Student: A leucine on an early helix of the target sits where the binder's loops converge. The target is a phage gp6-like head-tail connector protein from Eubacteriales, and the binder is a nanobody.

Target sequence: MPIPEEYQDLVRSYCQEPEPDEADLLALNQAWDSSAAYLEGAGVSRPPVENVARTALWLGVMLPMVLDGYDQRGAQFEQGKLQDNPVFRRKLVQLKLTEPLPEEAGP

Starting nanobody: QVQLQESGGGLVQAGGSLRLSCAASGRTSGIQFLGWFRQAPGKEREFVTAIFVKLGSSNYADSVKGRFTISRDNAKNTAYLQMNSLKPEDTAVYYCAGSTTFEFKGPEDYDYWGQGTQVTVSS

Here is the predicted structure of the unmutated complex.
């Protein structure tokens, strides 16, 4: 999945790539997709943007993961280095423990 | 390297409206949240509202929800606080603030502050 339109400027700014060429944009989209998939697999859903507090917390985990994946493009990324960061771990644990209950049956 | 300047304060009767502006200048690209705080005499600064700059979504203190609206003009690096249905308890100095992190609710979360603008709501 590519970076959602609402997050494109934020991701580009955070990754210090305000005007990415096509290859850089592809790499940003891949880093986003991999990071989002990791969080979903860990039981952390992307919050609606209207939930500002949870979105801010989620981005505090998501954006470092995207940057890390983007900075390592074309190289073997060593798994677990960001996972060993204690600030990152605390935020991720908070997200998991506070994941909202499902509000509606899906489609 | 960021300067914030509030404007639009003044005296208004209860039930009235005011619109505050916060102009940001300097190196604003790192600001994640623009917020408004207020401080009444003898009280601590309290959170009023904040807008997530890149996303446009907003958070409000319960005491102002439904009466105040924060908005932003991206082209002018200016945030606005529309204050409707004003009450005497809204009387305070209003401060614009900018956070460079994803923390936004406390005064300690903000790196840049304006000088403040007085809002006085008379009965």

What surrounds that leucine?

Tutor: It is Leu10, and with the target's Tyr7, Val49, Val52, Ala53, Ala56, Leu59 and Leu63 it forms a largely hydrophobic, mostly helical surface. All three binder loops, CDR1 to CDR3, reach this site. Numbering runs sequentially along each chain, without an antibody scheme. Every structure and binding effect here is predicted, and none is measured.

Student: The starting nanobody is our working design. What does arginine in place of Ser58, in CDR2, do?

Tutor: The predicted effect is neutral, so serine stays. Either residue only grazes the target's Val52, which suggests that this position has little part in the interface.

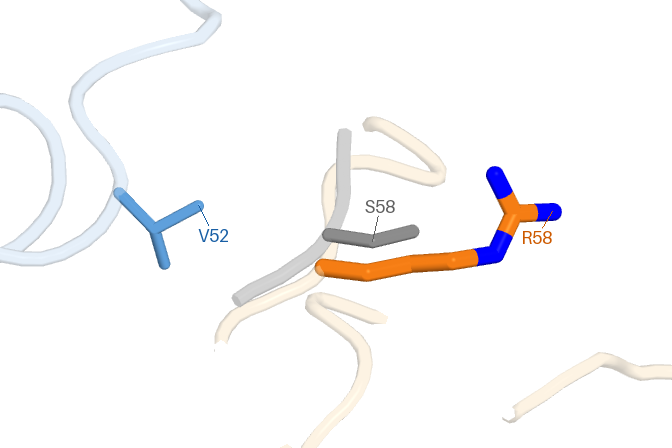
Arginine in place of Ser58 near Val52, with the old side chain gray, the new one orange and target residues blue. The close-ups each come from a single predicted structure, whose polar contacts are dashed; a bond that most other predictions lack is treated as absent in the text.

Student: And next door, tyrosine in place of Ser57?

Tutor: That gives a poorer predicted binder. Ser57 hydrogen bonds to the backbone of the target's Val49, whereas the tyrosine variant has no reliable pose. A large ring may be hard to fit so near the target's main chain.

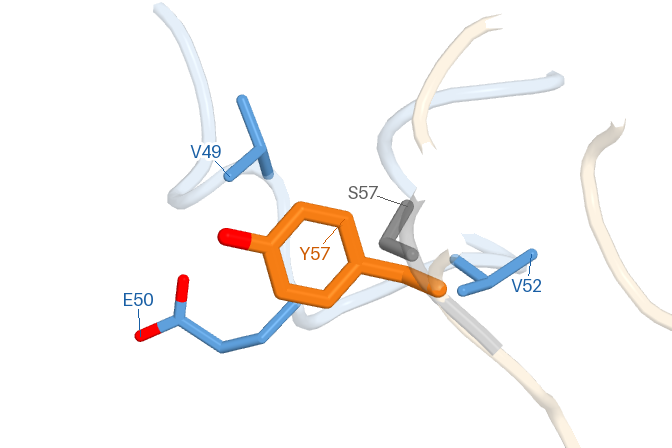
Tyrosine in place of Ser57, with the target's Val49, Glu50 and Val52.

Student: In CDR3, how does asparagine in place of Phe104 fare?

Tutor: The predicted effect is strongly negative. Phe104 lies against the target's Val52 and Ala53, and with asparagine the complex becomes uncertain. A small polar amide is probably a poor cover for those nonpolar side chains.

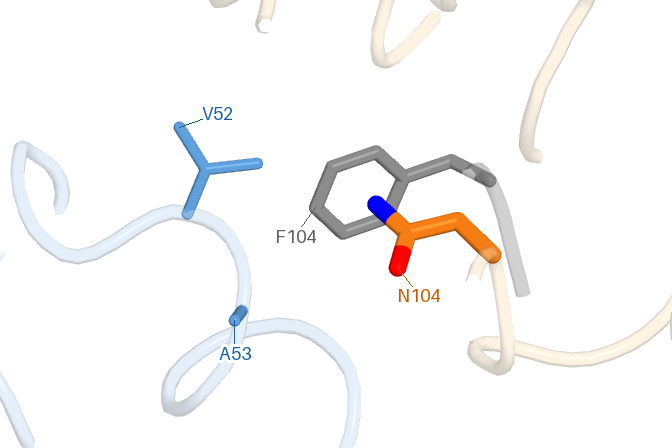
Asparagine in place of Phe104, with the target's Val52 and Ala53.

Student: What about glutamate in place of Phe33, in CDR1?

Tutor: It makes a far poorer predicted binder. The phenylalanine rests on the target's Val52 and Ala56, and the variant cannot be placed with confidence. Glutamate removes the ring and presumably brings a charge where nothing can compensate for its loss of water.

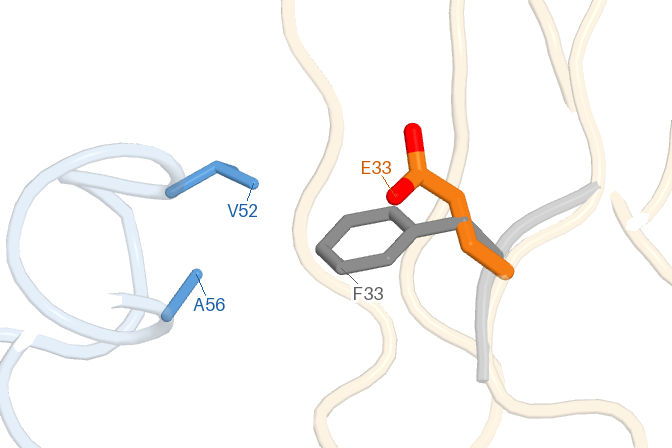
Glutamate in place of Phe33, overlaid on the earlier pose beside the target's Val52 and Ala56.

Student: Suppose the mutation is histidine in place of Phe104.

Tutor: The predicted effect is large and negative, and no dependable pose remains. Histidine is aromatic, but smaller and more polar than phenylalanine, so a ring alone seems insufficient against the target's Val52 and Ala53.

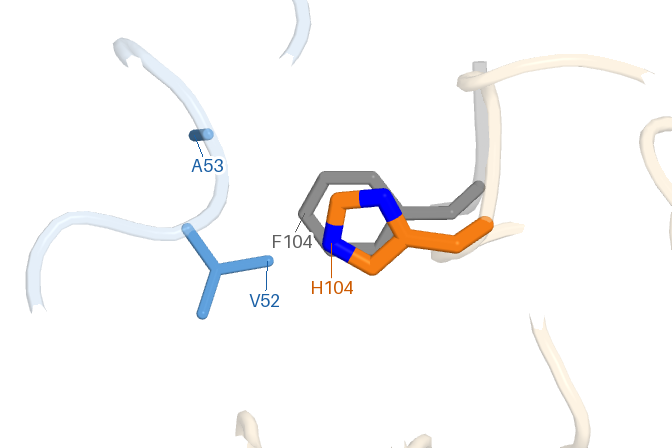
Histidine in place of Phe104, with the target's Val52 and Ala53.

Student: How about isoleucine in place of Ser57?

Tutor: Predicted binding is essentially unchanged, and the working design keeps serine. Isoleucine gives up the hydrogen bond to the target's Val49 but nestles against Val49 and Val52. The new packing may roughly repay the lost bond.

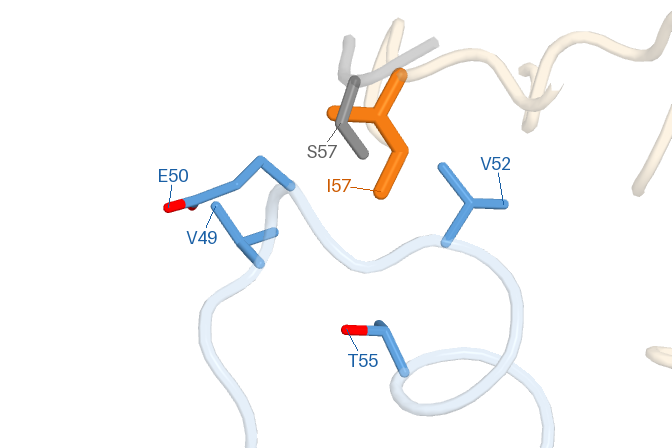
Isoleucine in place of Ser57, with the target's Val49, Glu50, Val52 and Thr55.

Student: This round pairs arginine in place of Ser57 with leucine in place of Phe104. What happens?

Tutor: Together they make a much poorer predicted binder. With the pose in doubt, neither the hydrogen bond to the target's Val49 nor the packing on Val52 and Ala53 can be counted on. Arginine may be too long, or leucine a poor substitute for a flat ring, but the pair doesn't tell us which.

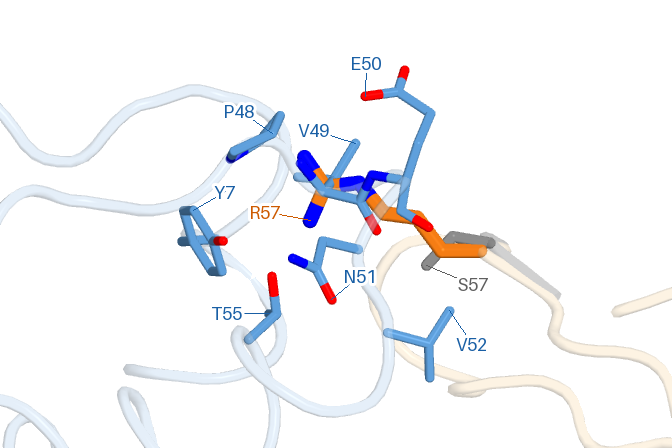
Arginine in place of Ser57, overlaid on the earlier pose near the target's Val49, Glu50 and Val52.

Student: What comes of tyrosine in place of Leu55, in CDR2?

Tutor: A strongly negative predicted effect. Leu55 leans on the target's Tyr7, and the variant has no trustworthy pose. Perhaps the longer, rigid ring cannot fit where the branched leucine does.

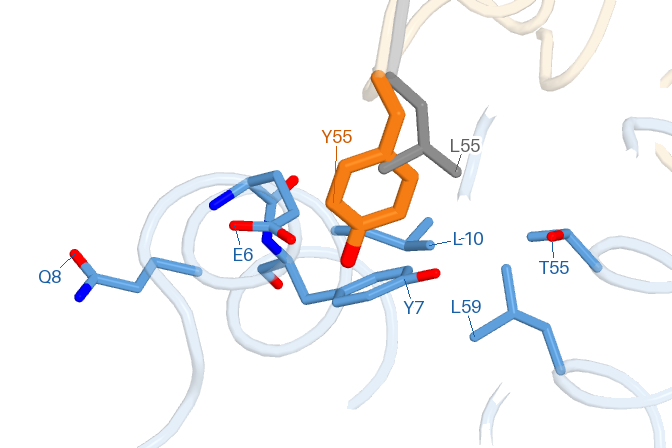
Tyrosine in place of Leu55, overlaid on the earlier pose near the target's Glu6, Tyr7 and Leu10.

Student: And serine in place of Phe33?

Tutor: This is a far poorer predicted binder, with no settled position on the target. Serine is uncharged, so glutamate's charge is unlikely to be the whole story here. Both mutations remove the broad nonpolar cover over the target's Val52 and Ala56, which is the likelier common cause.

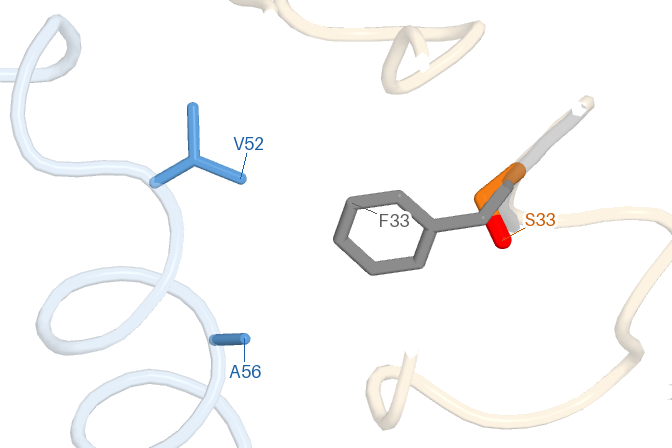
Serine in place of Phe33, overlaid on the earlier pose beside the target's Val52 and Ala56.

Student: What does tyrosine in place of Lys54, in CDR2, do?

Tutor: The predicted effect is positive, and Tyr54 enters the working design. Lysine packs only against the target's Leu10. Tyrosine keeps that contact, extends to Asp9 and Ser13, and hydrogen bonds to Ser13. A ring with a polar tip seems well matched to a spot where a leucine sits beside polar neighbours.

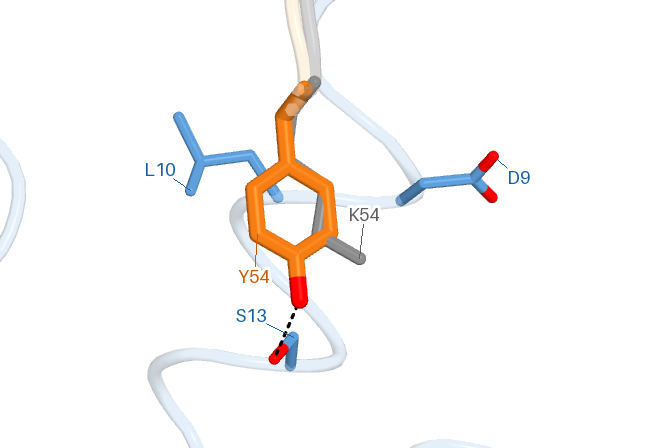
Tyrosine in place of Lys54, with the target's Asp9, Leu10 and Ser13.

Student: In CDR3, what about arginine in place of Phe102 together with tryptophan in place of Phe104?

Tutor: The predicted effect is sharply negative. In the working design, Phe102 covers the target's Ala56, Leu59 and Leu63, while Phe104 covers Val52, Ala53 and Ala56. The variant's pose is unresolved. Charge on a hydrophobic patch could be responsible, as could tryptophan's bulk, or both.

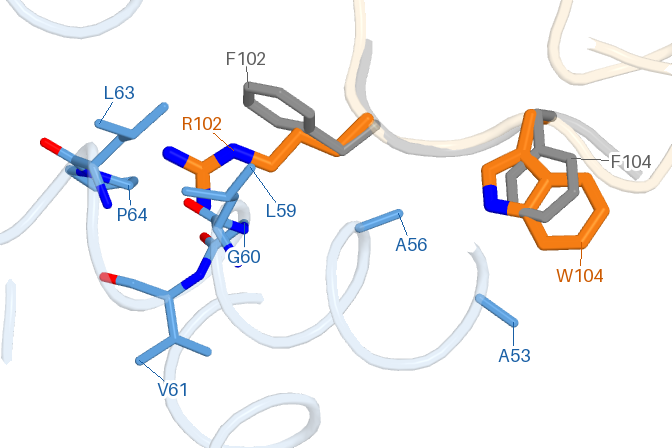
Arginine in place of Phe102 and tryptophan in place of Phe104, overlaid on the earlier pose near the target's Ala53, Ala56, Leu59 and Leu63.

Student: And tyrosine in place of Gln32, in CDR1, together with threonine in place of Ser57?

Tutor: The result is a better predicted binder, and both mutations are carried forward. Gln32 hardly reaches the target's Leu10, whereas Tyr32 packs against it. Thr57 rests on the target's Val49 without serine's hydrogen bond, and the binder's Leu55 now meets Val49 too. Added nonpolar contact plausibly explains the gain, though neither mutation can take the credit alone.

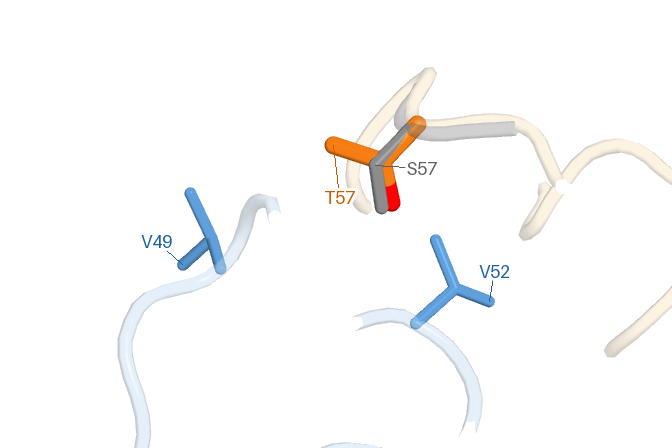
Threonine in place of Ser57, with the target's Val49 and Val52.

Student: How does threonine in place of Phe102 fare?

Tutor: It has a large negative predicted effect. By now Phe102 touches the target's Leu10 and Tyr14 as well as Ala56, Leu59 and Leu63, bridging separate helices. Threonine is probably too short and polar to do that, and the variant has no convincing pose.

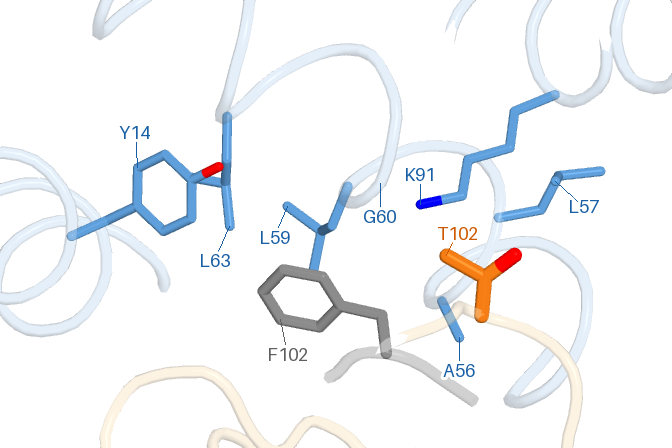
Threonine in place of Phe102, with the target's Tyr14, Ala56, Leu59 and Leu63.

Student: What about leucine in place of Phe52, in CDR2?

Tutor: That is a better predicted binder, so the working design takes Leu52. Phe52 packs on the target's Leu59, while leucine only brushes Thr55 and Leu59, so its own contacts don't explain the gain. Elsewhere, the binder's Tyr32 reaches the target's Tyr14, and Thr57 forms a hydrogen bond to the Val49 backbone. The smaller side chain may let the neighbouring loops settle better.

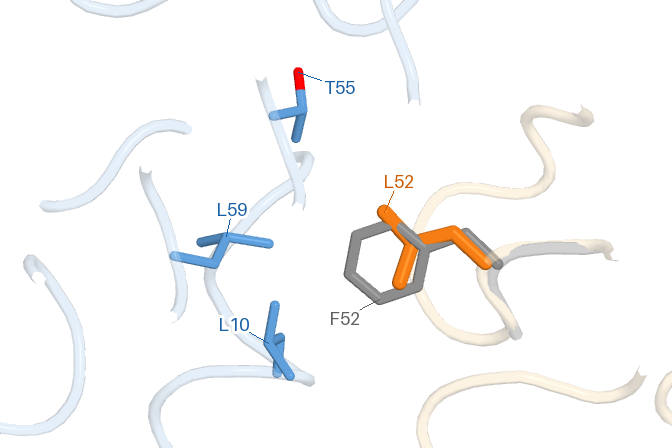
Leucine in place of Phe52, with the target's Leu10, Thr55 and Leu59.

Student: And tyrosine in place of Phe102?

Tutor: The predicted effect is strongly negative. Tyrosine still lies on the target's Ala56, Leu59 and Leu63, but loses Leu10 and Tyr14. It differs by just a hydroxyl, which may find no room or partner in this hydrophobic spot and so displace the ring.

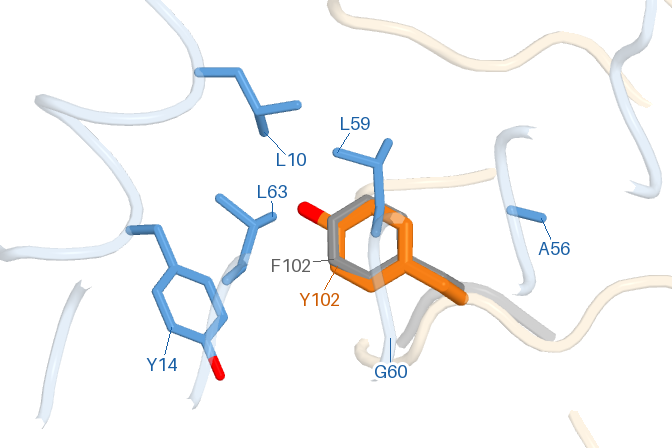
Tyrosine in place of Phe102, with the target's Leu10, Tyr14, Ala56, Leu59 and Leu63.

Student: What does isoleucine in place of Phe102 give?

Tutor: A poorer predicted binder, though the drop is smaller than with tyrosine. Isoleucine also keeps the target's Ala56, Leu59 and Leu63 and loses Leu10 and Tyr14, so the contacts don't account for that difference. It may have suitable nonpolar chemistry without phenylalanine's reach.

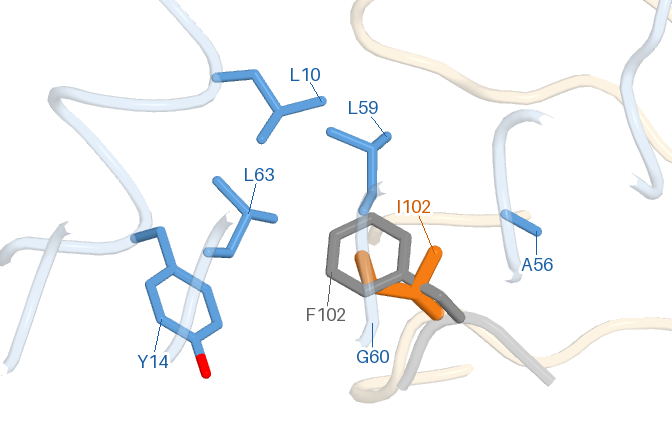
Isoleucine in place of Phe102, with the target's Leu10, Tyr14, Ala56, Leu59 and Leu63.

Student: What happens with asparagine in place of Tyr54 and tryptophan in place of Leu55?

Tutor: The pair makes a far poorer predicted binder, with an uncertain pose. Tyr54 lies along the target's Asp9, Leu10 and Ser13, hydrogen bonding to Ser13, and Leu55 fits against Glu6, Tyr7 and Val49. Asparagine removes a useful ring, and tryptophan may crowd the site as tyrosine seems to at position 55, but their effects cannot be separated.

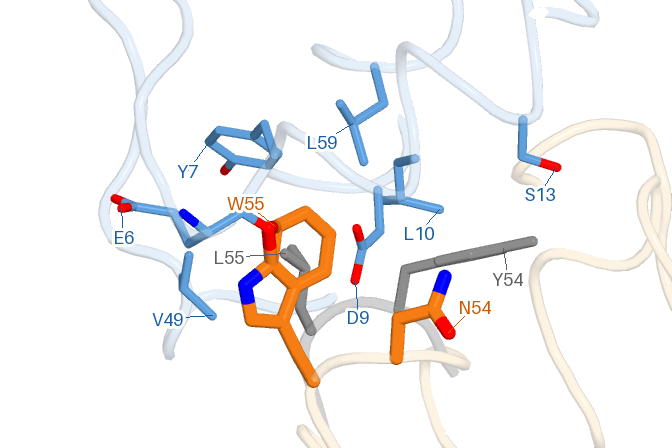
Asparagine in place of Tyr54 and tryptophan in place of Leu55, with the target's Glu6, Tyr7, Asp9, Leu10, Ser13 and Val49.

Student: Which design comes out best overall?

Tutor: The one carrying Tyr32, Leu52, Tyr54 and Thr57. It is a far better predicted binder than the start, and its interface is modelled with confidence.

Final nanobody: QVQLQESGGGLVQAGGSLRLSCAASGRTSGIYFLGWFRQAPGKEREFVTAILVYLGTSNYADSVKGRFTISRDNAKNTAYLQMNSLKPEDTAVYYCAGSTTFEFKGPEDYDYWGQGTQVTVSS

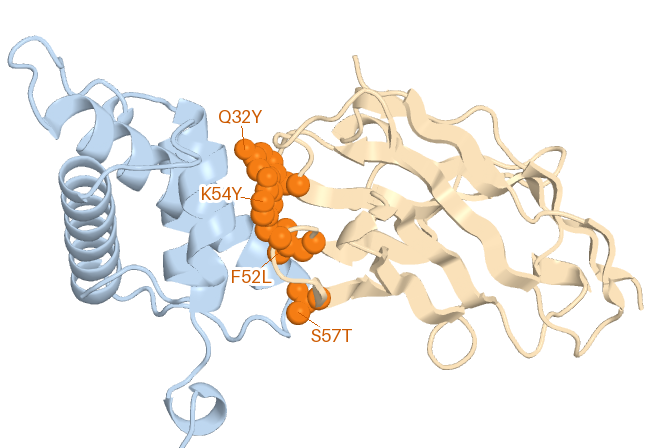
The final complex, with the target pale blue, the binder pale orange and side chains that differ from the start as orange spheres.

Student: So what does this target want from a binder?

Tutor: The predictions favor a hydrophobic core of binder phenylalanines: Phe33 on the target's Val52 and Ala56, Phe104 on Ala53 and Ala56, and Phe102 spanning Leu10, Tyr14, Ala56, Leu59 and Leu63.

Around that core, they favor tyrosine at binder position 54, packing on the target's Leu10 and hydrogen bonding to Ser13, and leucine at 55, against Glu6, Tyr7 and Val49. Leucine is preferred to phenylalanine at 52. Tyr32, on the target's Leu10 and Tyr14, and Thr57, at Val49, are favored as a pair. The model also has the binder's Glu103 in a salt bridge with the target's Lys91, its Ser29 backbone hydrogen bonded to Ser13, and its Asn59 against Val52, though no round tests these.

The predictions argue against polar or charged replacements for the core phenylalanines, even one added hydroxyl at 102, and against shrinking that residue to isoleucine. Bulky rings at 55 and 57 are also best avoided.